# Refining an antibody against a bacterial DUF2249 protein

An arginine projected from a helix of the target, a bacterial DUF2249 domain-containing protein, and carried a positive charge into the site where an antibody Fv was modelled. Every structure here was computed, and every effect rests on a model's assessment of the predicted interface, not on measurement.

Target sequence: MSFMTADQAKILSDVANLNIEMYKPRLAQLIEDNARLGNTAVLTVFPKHLPLEEIRGLSAELTELGYNVRFEVQEFYYSFNVYWL

Starting antibody: VH: QVQLVESGGGVVRPGRSLRLSCAASGFTFSDYAMNWVRQAPGKGLEWVAYINYDGSKKYYRDSVKGRFTISRDDSKNTLYLQMNSLRTEDTAVYYCARQKVTEVNNDERFLQMDVWGLGTTVTVSS VL: DIVMTQSPLSLSVTPGEPASISCRSSQSLLYSDGDNYLDWYLQKPGHSPQLLIYLASNRASGVPDRFSGSGSGTEYTLKISRVEAEDVGVYYCMQTLQAPLTFGQGTKLEIK

Predicted structure:
Amino acid sequence: MSFMTADQAKILSDVANLNIEMYKPRLAQLIEDNARLGNTAVLTVFPKHLPLEEIRGLSAELTELGYNVRFEVQEFYYSFNVYWL
Amino acid sequence: QVQLVESGGGVVRPGRSLRLSCAASGFTFSDYAMNWVRQAPGKGLEWVAYINYDGSKKYYRDSVKGRFTISRDDSKNTLYLQMNSLRTEDTAVYYCARQKVTEVNNDERFLQMDVWGLGTTVTVSS
Amino acid sequence: DIVMTQSPLSLSVTPGEPASISCRSSQSLLYSDGDNYLDWYLQKPGHSPQLLIYLASNRASGVPDRFSGSGSGTEYTLKISRVEAEDVGVYYCMQTLQAPLTFGQGTKLEIK
């Protein structure tokens, strides 16, 4: 078991062109997996190629479901944190 | 490397107009909210106006509402303050400052002003 | 509008000794996310303001660890554990909970 190098990871990041709909199922799975492990949050990032409007839309969807959501526009990514206390 | 530079200050008579500019460099201007903060000679800091990252929300202190207009042109990396109907009490050094953007449950939060310009001086006197 | 009141307005400190500046708000700065929306800024003589502390207790990048912020609700404190000559200037608290953003009156720190 080994990790890829940071250079290999950057190459993958540079060519990624996923839209927000590709990220939603993964985030949903992360929330469920973490809740089953007894955690009460998911702390994650989204790439800056995604429009801010889509990040706001995802945040609104989760907020309406009762989650607390905090996101921040960073230089190279969005930080996106979802809490269920 | 991250820099804000104000310009457009000067000496004018009451009732006249000035337009201040703030040129941004070394960062992605469209990722930040922006503020104007002023300081009268020998006095403390006074917040003047705010514009969010996409220009959709603007706030002003009451004493300048209706006279001052904050705007931004992201294609030129420039923040503006149009000051109309100037009064002697508007005499101050004017700073621009960038502000980090955060949202909590889709409510925009005012975070810290982490980079400030050097200021431009506005003097309103008869 | 939220009124911010600083004390003292002037402070004279022997180098190497601690200093403490208080800031009181006319209403709670605690938001529903658990954060206190209060910043501290320093304006050194002849310079523009610089950020020291944000959200009551977080040091900004490059700020020495002799600076610390604390407080909650309506009362906040900036402490300097050992004052140095470079710390002279005017210290301002500012609430960031809501517009209009408002500053305290400032506290002038001088070296004895």

HC and LC denote the antibody's heavy and light chains, each numbered sequentially. The arginine, target R56, formed a salt bridge with HC E103 in CDR-H3. That loop also ran along a target strand, making backbone hydrogen bonds with V69, F71 and V73. Each mutant was built on the running best, initially this starting design, and compared with it.

## 1. HC N105R and LC Y37F

HC N105, in CDR-H3, rested against target T63 and hydrogen-bonded to N68 and the V69 backbone. LC Y37, in CDR-L1, only grazed target R70.

The pair was predicted to be a large regression from the running best and was dropped. The antibody could no longer be placed reliably on the target. Arginine may have been too long for the asparagine's niche, but the two replacements were not separated here.

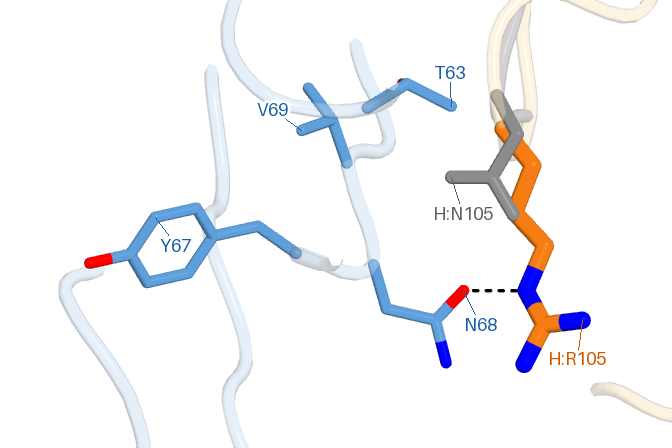
HC N105R, with the old side chain in gray, the new one in orange and target T63, Y67, N68 and V69 in blue. Throughout, dashed lines are the polar contacts of just the one model drawn; only those that persist from model to model count as bonds in the text.

## 2. HC Q112R

HC Q112, late in CDR-H3, had no consistent contact with the target.

Modeling suggested that the antibody gained affinity, and this mutant became the running best. The arginine made no lasting contact either. Elsewhere, HC D54 gained a salt bridge with target R56, and HC K100 took over from HC V101 in bonding to the target V73 backbone. The benefit was probably indirect, perhaps through a shift in how the loops sat.

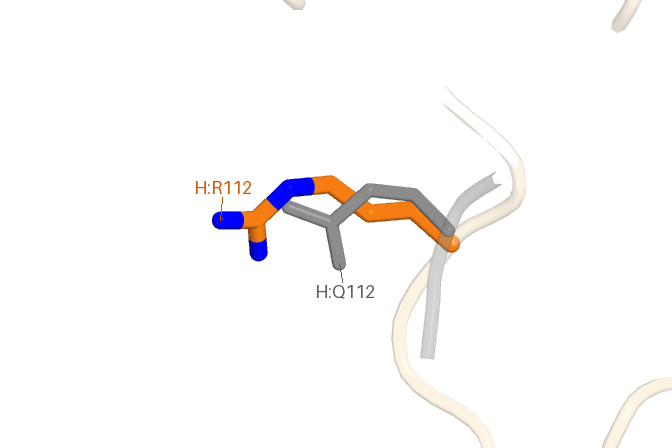
HC Q112R, with no target residue near enough to be drawn.

## 3. HC N105Y and LC D35Q

HC N105 engaged target T63, N68 and V69, while LC D35, in CDR-L1, formed a salt bridge with target R70.

These replacements made predicted binding far worse, and neither was kept. No dependable bound arrangement emerged. A bulky ring in a small polar site, the loss of a charge facing R70, or both could have been responsible.

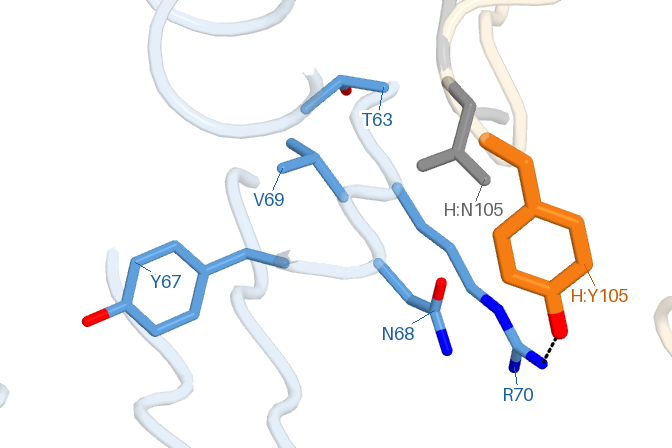
HC N105Y beside target T63, Y67, N68, V69 and R70.

## 4. HC K100H

HC K100, in CDR-H3, lay against target E72, formed a salt bridge with it and hydrogen-bonded to the V73 backbone.

The prediction was a steep fall from the running best, so lysine stayed. Histidine only brushed E72 and V73. Being shorter and mostly uncharged, it probably could not replace lysine's ion pair. New contacts elsewhere, including a salt bridge from HC R112 to target E72, did not compensate.

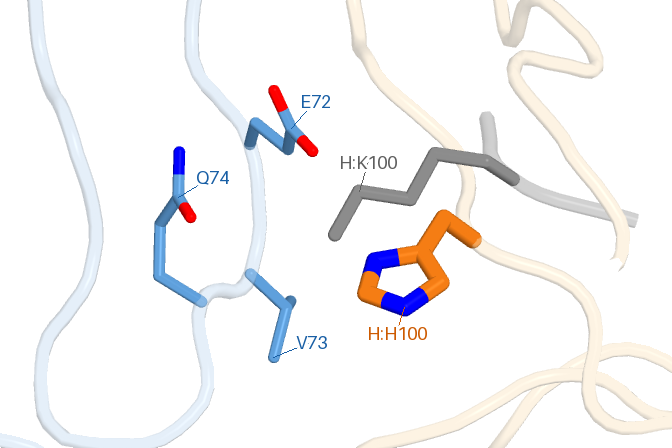
HC K100H beside target E72, V73 and Q74.

## 5. HC Y53W and HC N105D

HC Y53, in CDR-H2, touched target L52 and hydrogen-bonded to R56. HC N105 spanned target T63, N68 and V69.

In the model, the antibody lost much of its affinity, and the pair was discarded. Tryptophan covered target L52, E53 and R56. Aspartate kept the bonds to N68 and V69 but lost T63. The salt bridges from HC D54 to target R56 and from HC K100 to target E72 also vanished, suggesting a wider disturbance that either replacement could have caused.

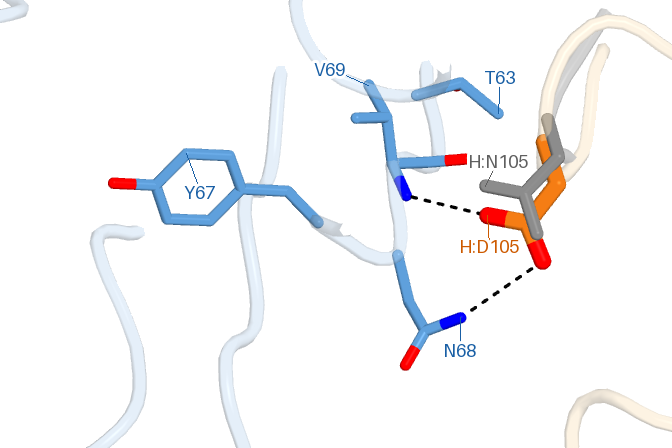
HC N105D beside target T63, Y67, N68 and V69.

## 6. HC N105W and HC L111Q

Both positions lay in CDR-H3, where HC N105 met target T63, N68 and V69, and HC L111 skimmed target E72.

The changes left the antibody predicted to bind far worse, and the running best stood. Tryptophan lay against N68 and V69 and kept the backbone pairing, but lacked asparagine's side-chain hydrogen bonds. Glutamine made no stable contact. HC N106 lost its bonds to target R56 and S59, hinting that the loop had been displaced.

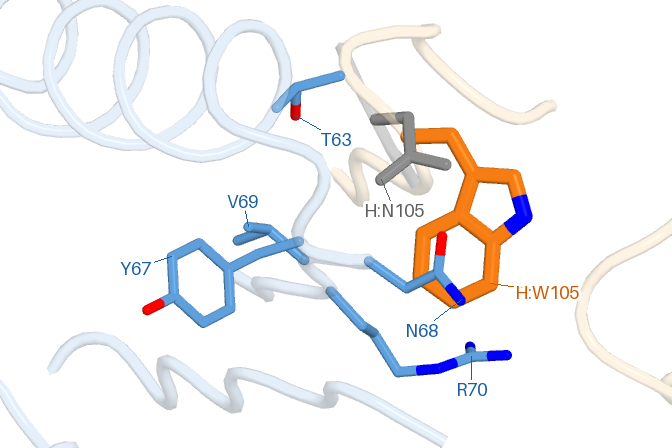
HC N105W beside target T63, Y67, N68, V69 and R70.

## 7. HC N52D and HC Y53E

In CDR-H2, HC N52 scarcely reached target R56, while HC Y53 hydrogen-bonded to it and leaned on L52.

The pair was a predicted improvement and joined HC Q112R in the running best. Aspartate formed a salt bridge with R56, whereas glutamate made only glancing contacts. Added negative charge plausibly suited the arginine, even though the positive HC K57 now sat near it too. Neither replacement was tested alone in this step, so the gain belonged to the pair.

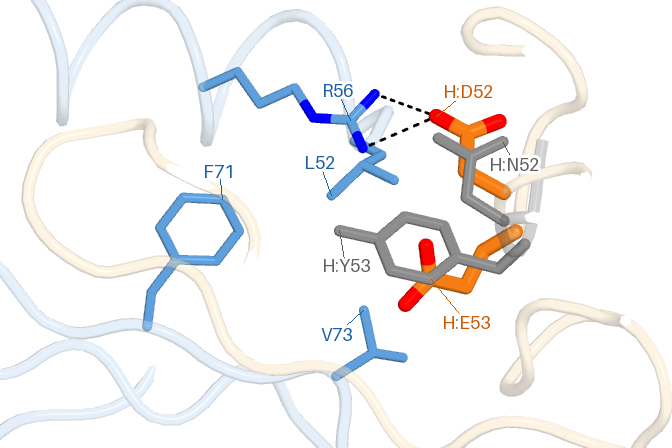
HC N52D and HC Y53E beside target L52, R56, F71 and V73.

## 8. HC E53Y and LC D33N

HC E53 lightly touched target L52, R56 and V73. LC D33, in CDR-L1, formed a salt bridge with target R70.

Modeling indicated a large loss of affinity, and both replacements were set aside. The restored tyrosine rested on L52 and R56, but the neutral asparagine hardly reached R70, and HC D54, S56 and K100 lost contacts. The broken salt bridge was a plausible cause, though tyrosine may have contributed.

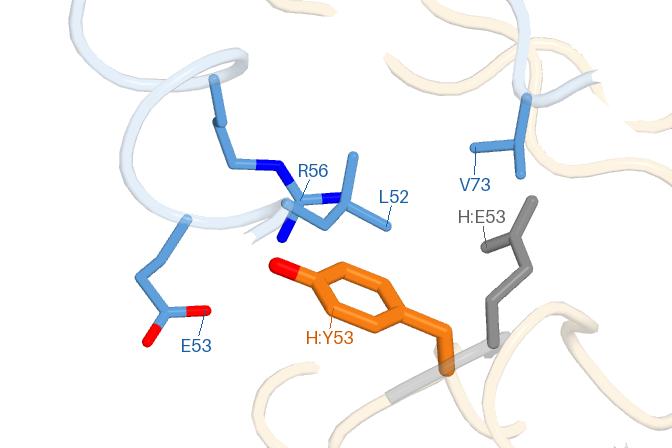
HC E53Y beside target L52, E53, R56 and V73.

## 9. HC D31N

HC D31, in CDR-H1, formed a salt bridge with target K48 and sat against V73.

This replacement made the antibody bind better in the model and was carried forward. Asparagine kept the V73 contact and hydrogen-bonded to K48, while HC T28 gained a hydrogen bond to target E75. Removing a negative charge near E75 may have been worth more than the salt bridge, since a charged residue feels all its neighbours.

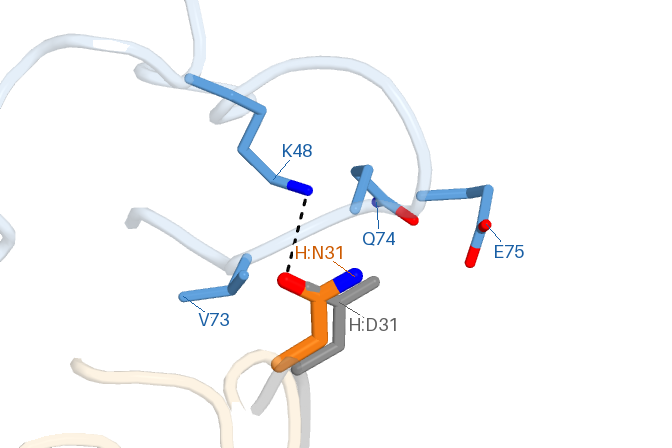
HC D31N beside target K48, V73, Q74 and E75.

## 10. HC T102S

HC T102, in CDR-H3, lay against target R70 and hydrogen-bonded to E72.

The prediction showed essentially no change from the running best, which kept threonine. Serine swapped the roles, hydrogen-bonding to R70 and resting against E72. A small hydroxyl-bearing side chain seemed sufficient, with or without the methyl group.

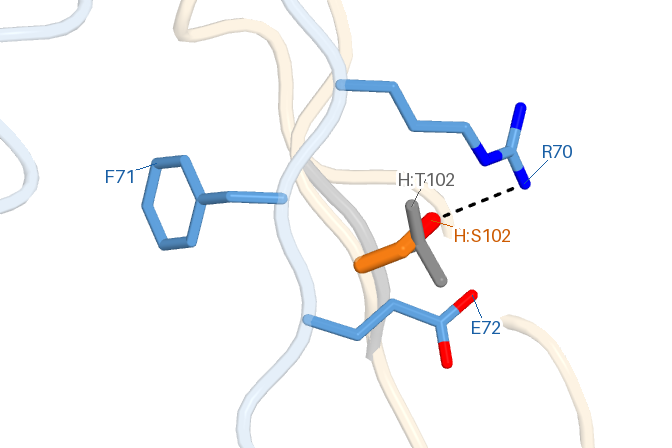
HC T102S beside target R70, F71 and E72.

## 11. HC T102Q

The same threonine, in contact with target R70 and E72, was exchanged for a longer amide.

Modeling suggested that the antibody lost affinity, so threonine remained. Glutamine hydrogen-bonded to both R70 and E72, but HC N106 lost its hold on target S59 and the R56 backbone. Accommodating the longer side chain may have pulled another part of the loop off the helix.

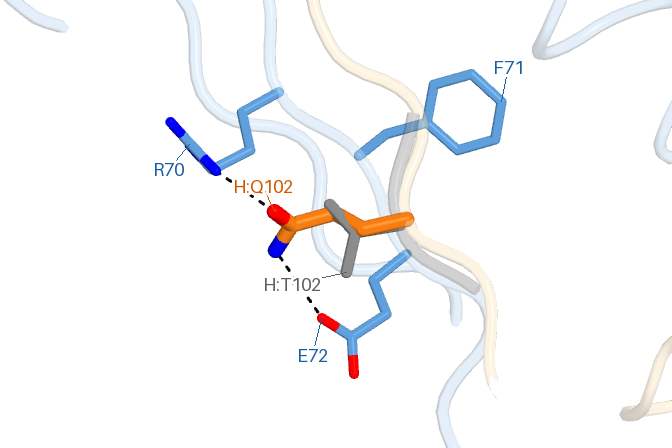
HC T102Q beside target R70, F71 and E72.

## 12. HC D52W

HC D52, in CDR-H2, formed a salt bridge with target R56.

Tryptophan made computed binding far worse and was rejected. The model settled on no trustworthy complex, so new contacts could not be read. Losing the charge and adding a large ring beside R56 were both plausible causes.

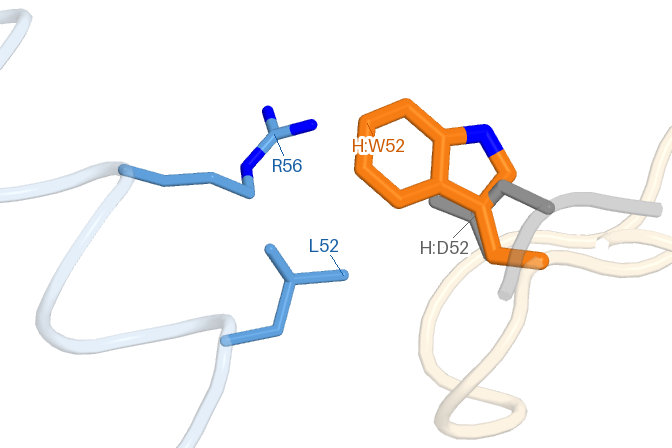
HC D52W beside target L52 and R56.

## 13. HC E53F

In the current running best, HC E53 rested against target L52.

The mutant was a predicted regression, and glutamate stayed. Phenylalanine touched both L52 and V73, while HC K57 lost its packing against target R56. The added hydrophobic contact did not explain the decline. Glutamate's charge may have helped near R56 even without a direct salt bridge.

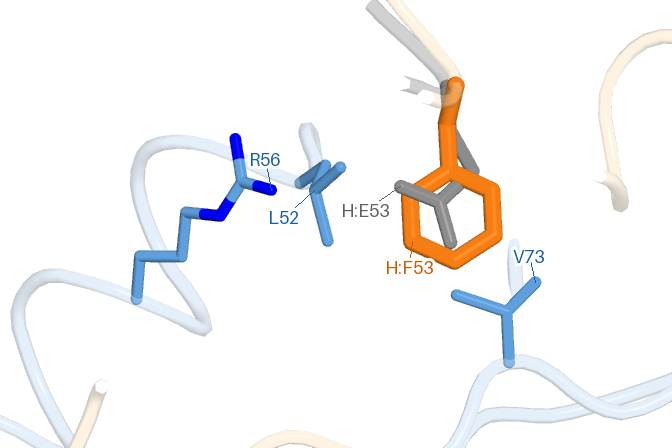
HC E53F beside target L52, R56 and V73.

## 14. HC N31Y

HC N31 hydrogen-bonded to target K48 and touched V73.

Modelled affinity dropped sharply, and asparagine was retained. Tyrosine spread across target K48, V73 and E75 and bonded to the E75 backbone, but gave up the hydrogen bond to K48. Together with the aspartate comparison, this suggested a preference for a compact, neutral partner for that lysine.

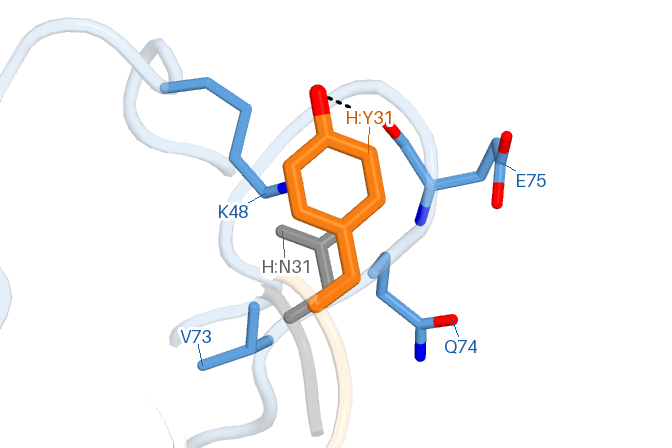
HC N31Y beside target K48, V73, Q74 and E75.

## 15. HC N105G

This replacement removed the side chain with which HC N105 touched target T63 and bonded to N68 and V69.

It made the antibody's expected binding far worse and was not adopted. Glycine kept only the backbone pairing with V69, and HC N106 lost contacts with target S59 and A60. As a lone replacement, it pointed to the importance of asparagine itself, which probably both gripped the target and steadied the loop.

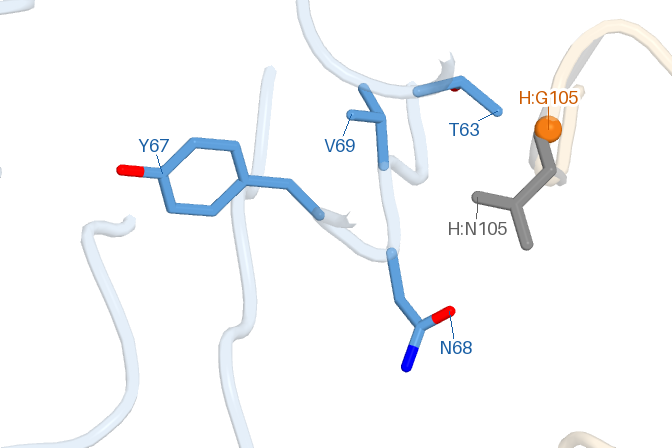
HC N105G beside target T63, Y67, N68 and V69.

## 16. HC E53Y and HC N106G

HC E53 touched target L52. HC N106, in CDR-H3, nestled against the target helix, hydrogen-bonding to S59 and the backbone of R56 and A60.

The pair was computed to be a step down from the running best and was dropped. Tyrosine contacted target L52 and V73, while glycine only grazed S59. Losing the helix bonds probably hurt, but an aromatic ring at HC 53 had already been unfavorable alone, so either replacement could have contributed.

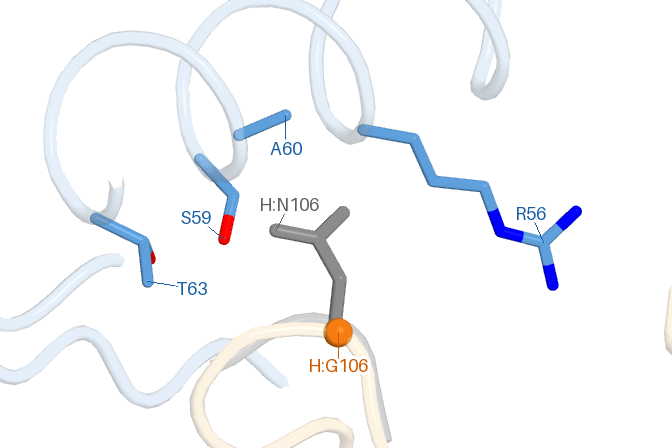
HC N106G beside target R56, S59, A60 and T63.

## 17. HC N105R

Arginine, this time alone, replaced the asparagine that engaged target T63, N68 and V69.

Modeling suggested a large loss of affinity, and the running best was unchanged. Arginine lay against N68 and kept the V69 backbone pairing, but lost T63 and the side-chain hydrogen bonds. HC N106 also lost its bonds to target R56 and S59. Since both glycine and arginine fared poorly, the site seemed to need asparagine's particular size and bonding pattern.

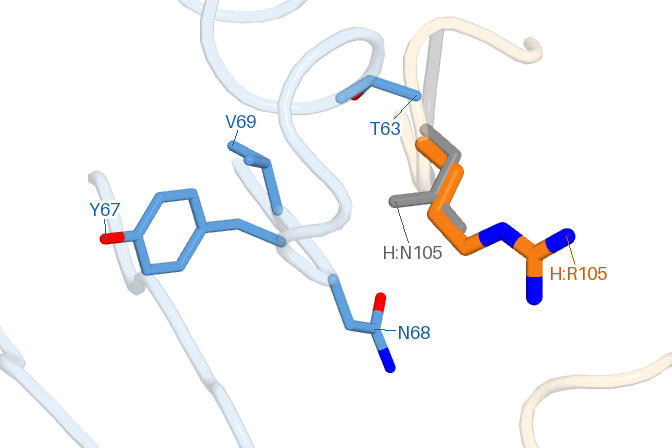
HC N105R beside target T63, Y67, N68 and V69.

## The resulting design and what the target wants

Mutant 9 was the overall best, carrying HC D31N, N52D, Y53E and Q112R with an unchanged LC. It was predicted to bind far better than the start, and its interface was modelled with confidence.

Final antibody: VH: QVQLVESGGGVVRPGRSLRLSCAASGFTFSNYAMNWVRQAPGKGLEWVAYIDEDGSKKYYRDSVKGRFTISRDDSKNTLYLQMNSLRTEDTAVYYCARQKVTEVNNDERFLRMDVWGLGTTVTVSS VL: DIVMTQSPLSLSVTPGEPASISCRSSQSLLYSDGDNYLDWYLQKPGHSPQLLIYLASNRASGVPDRFSGSGSGTEYTLKISRVEAEDVGVYYCMQTLQAPLTFGQGTKLEIK

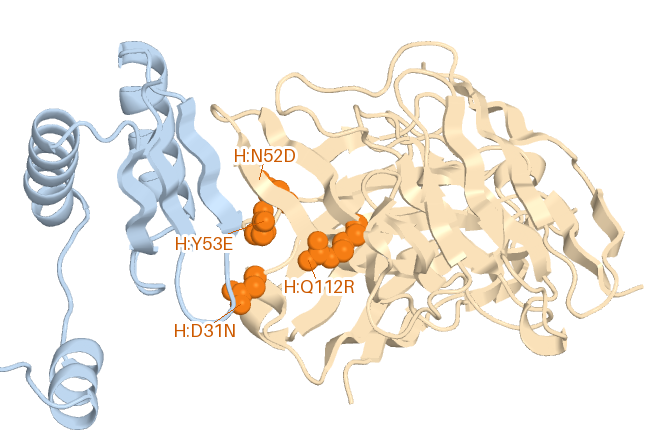
The final complex, with the target in pale blue, the antibody in pale orange and side chains that differ from the start as orange spheres.

The predictions favored a CDR-H3 that paired with the target strand while reaching the helix. This meant a long, positive lysine at HC 100 for target E72, a small hydroxyl side chain at HC 102, and above all asparagine at HC 105 for target T63, N68 and V69. HC N106 bonded to the helix and LC D33 paired with target R70, though neither was replaced alone. HC E103 and V104 also carried contacts but went untested. Arginine at HC 112 helped, apparently indirectly.

Around target R56, the predictions favored an acidic CDR-H2, with HC D52 and D54 forming salt bridges and HC E53 alongside. Near target K48 and E75, they preferred a small neutral amide at HC 31. They argued against aromatic rings at HC 31, 52 and 53, histidine at HC 100, glutamine at HC 102 and replacing HC N105. Extra contact from a larger side chain was generally a poor trade for well-placed charges and hydrogen bonds.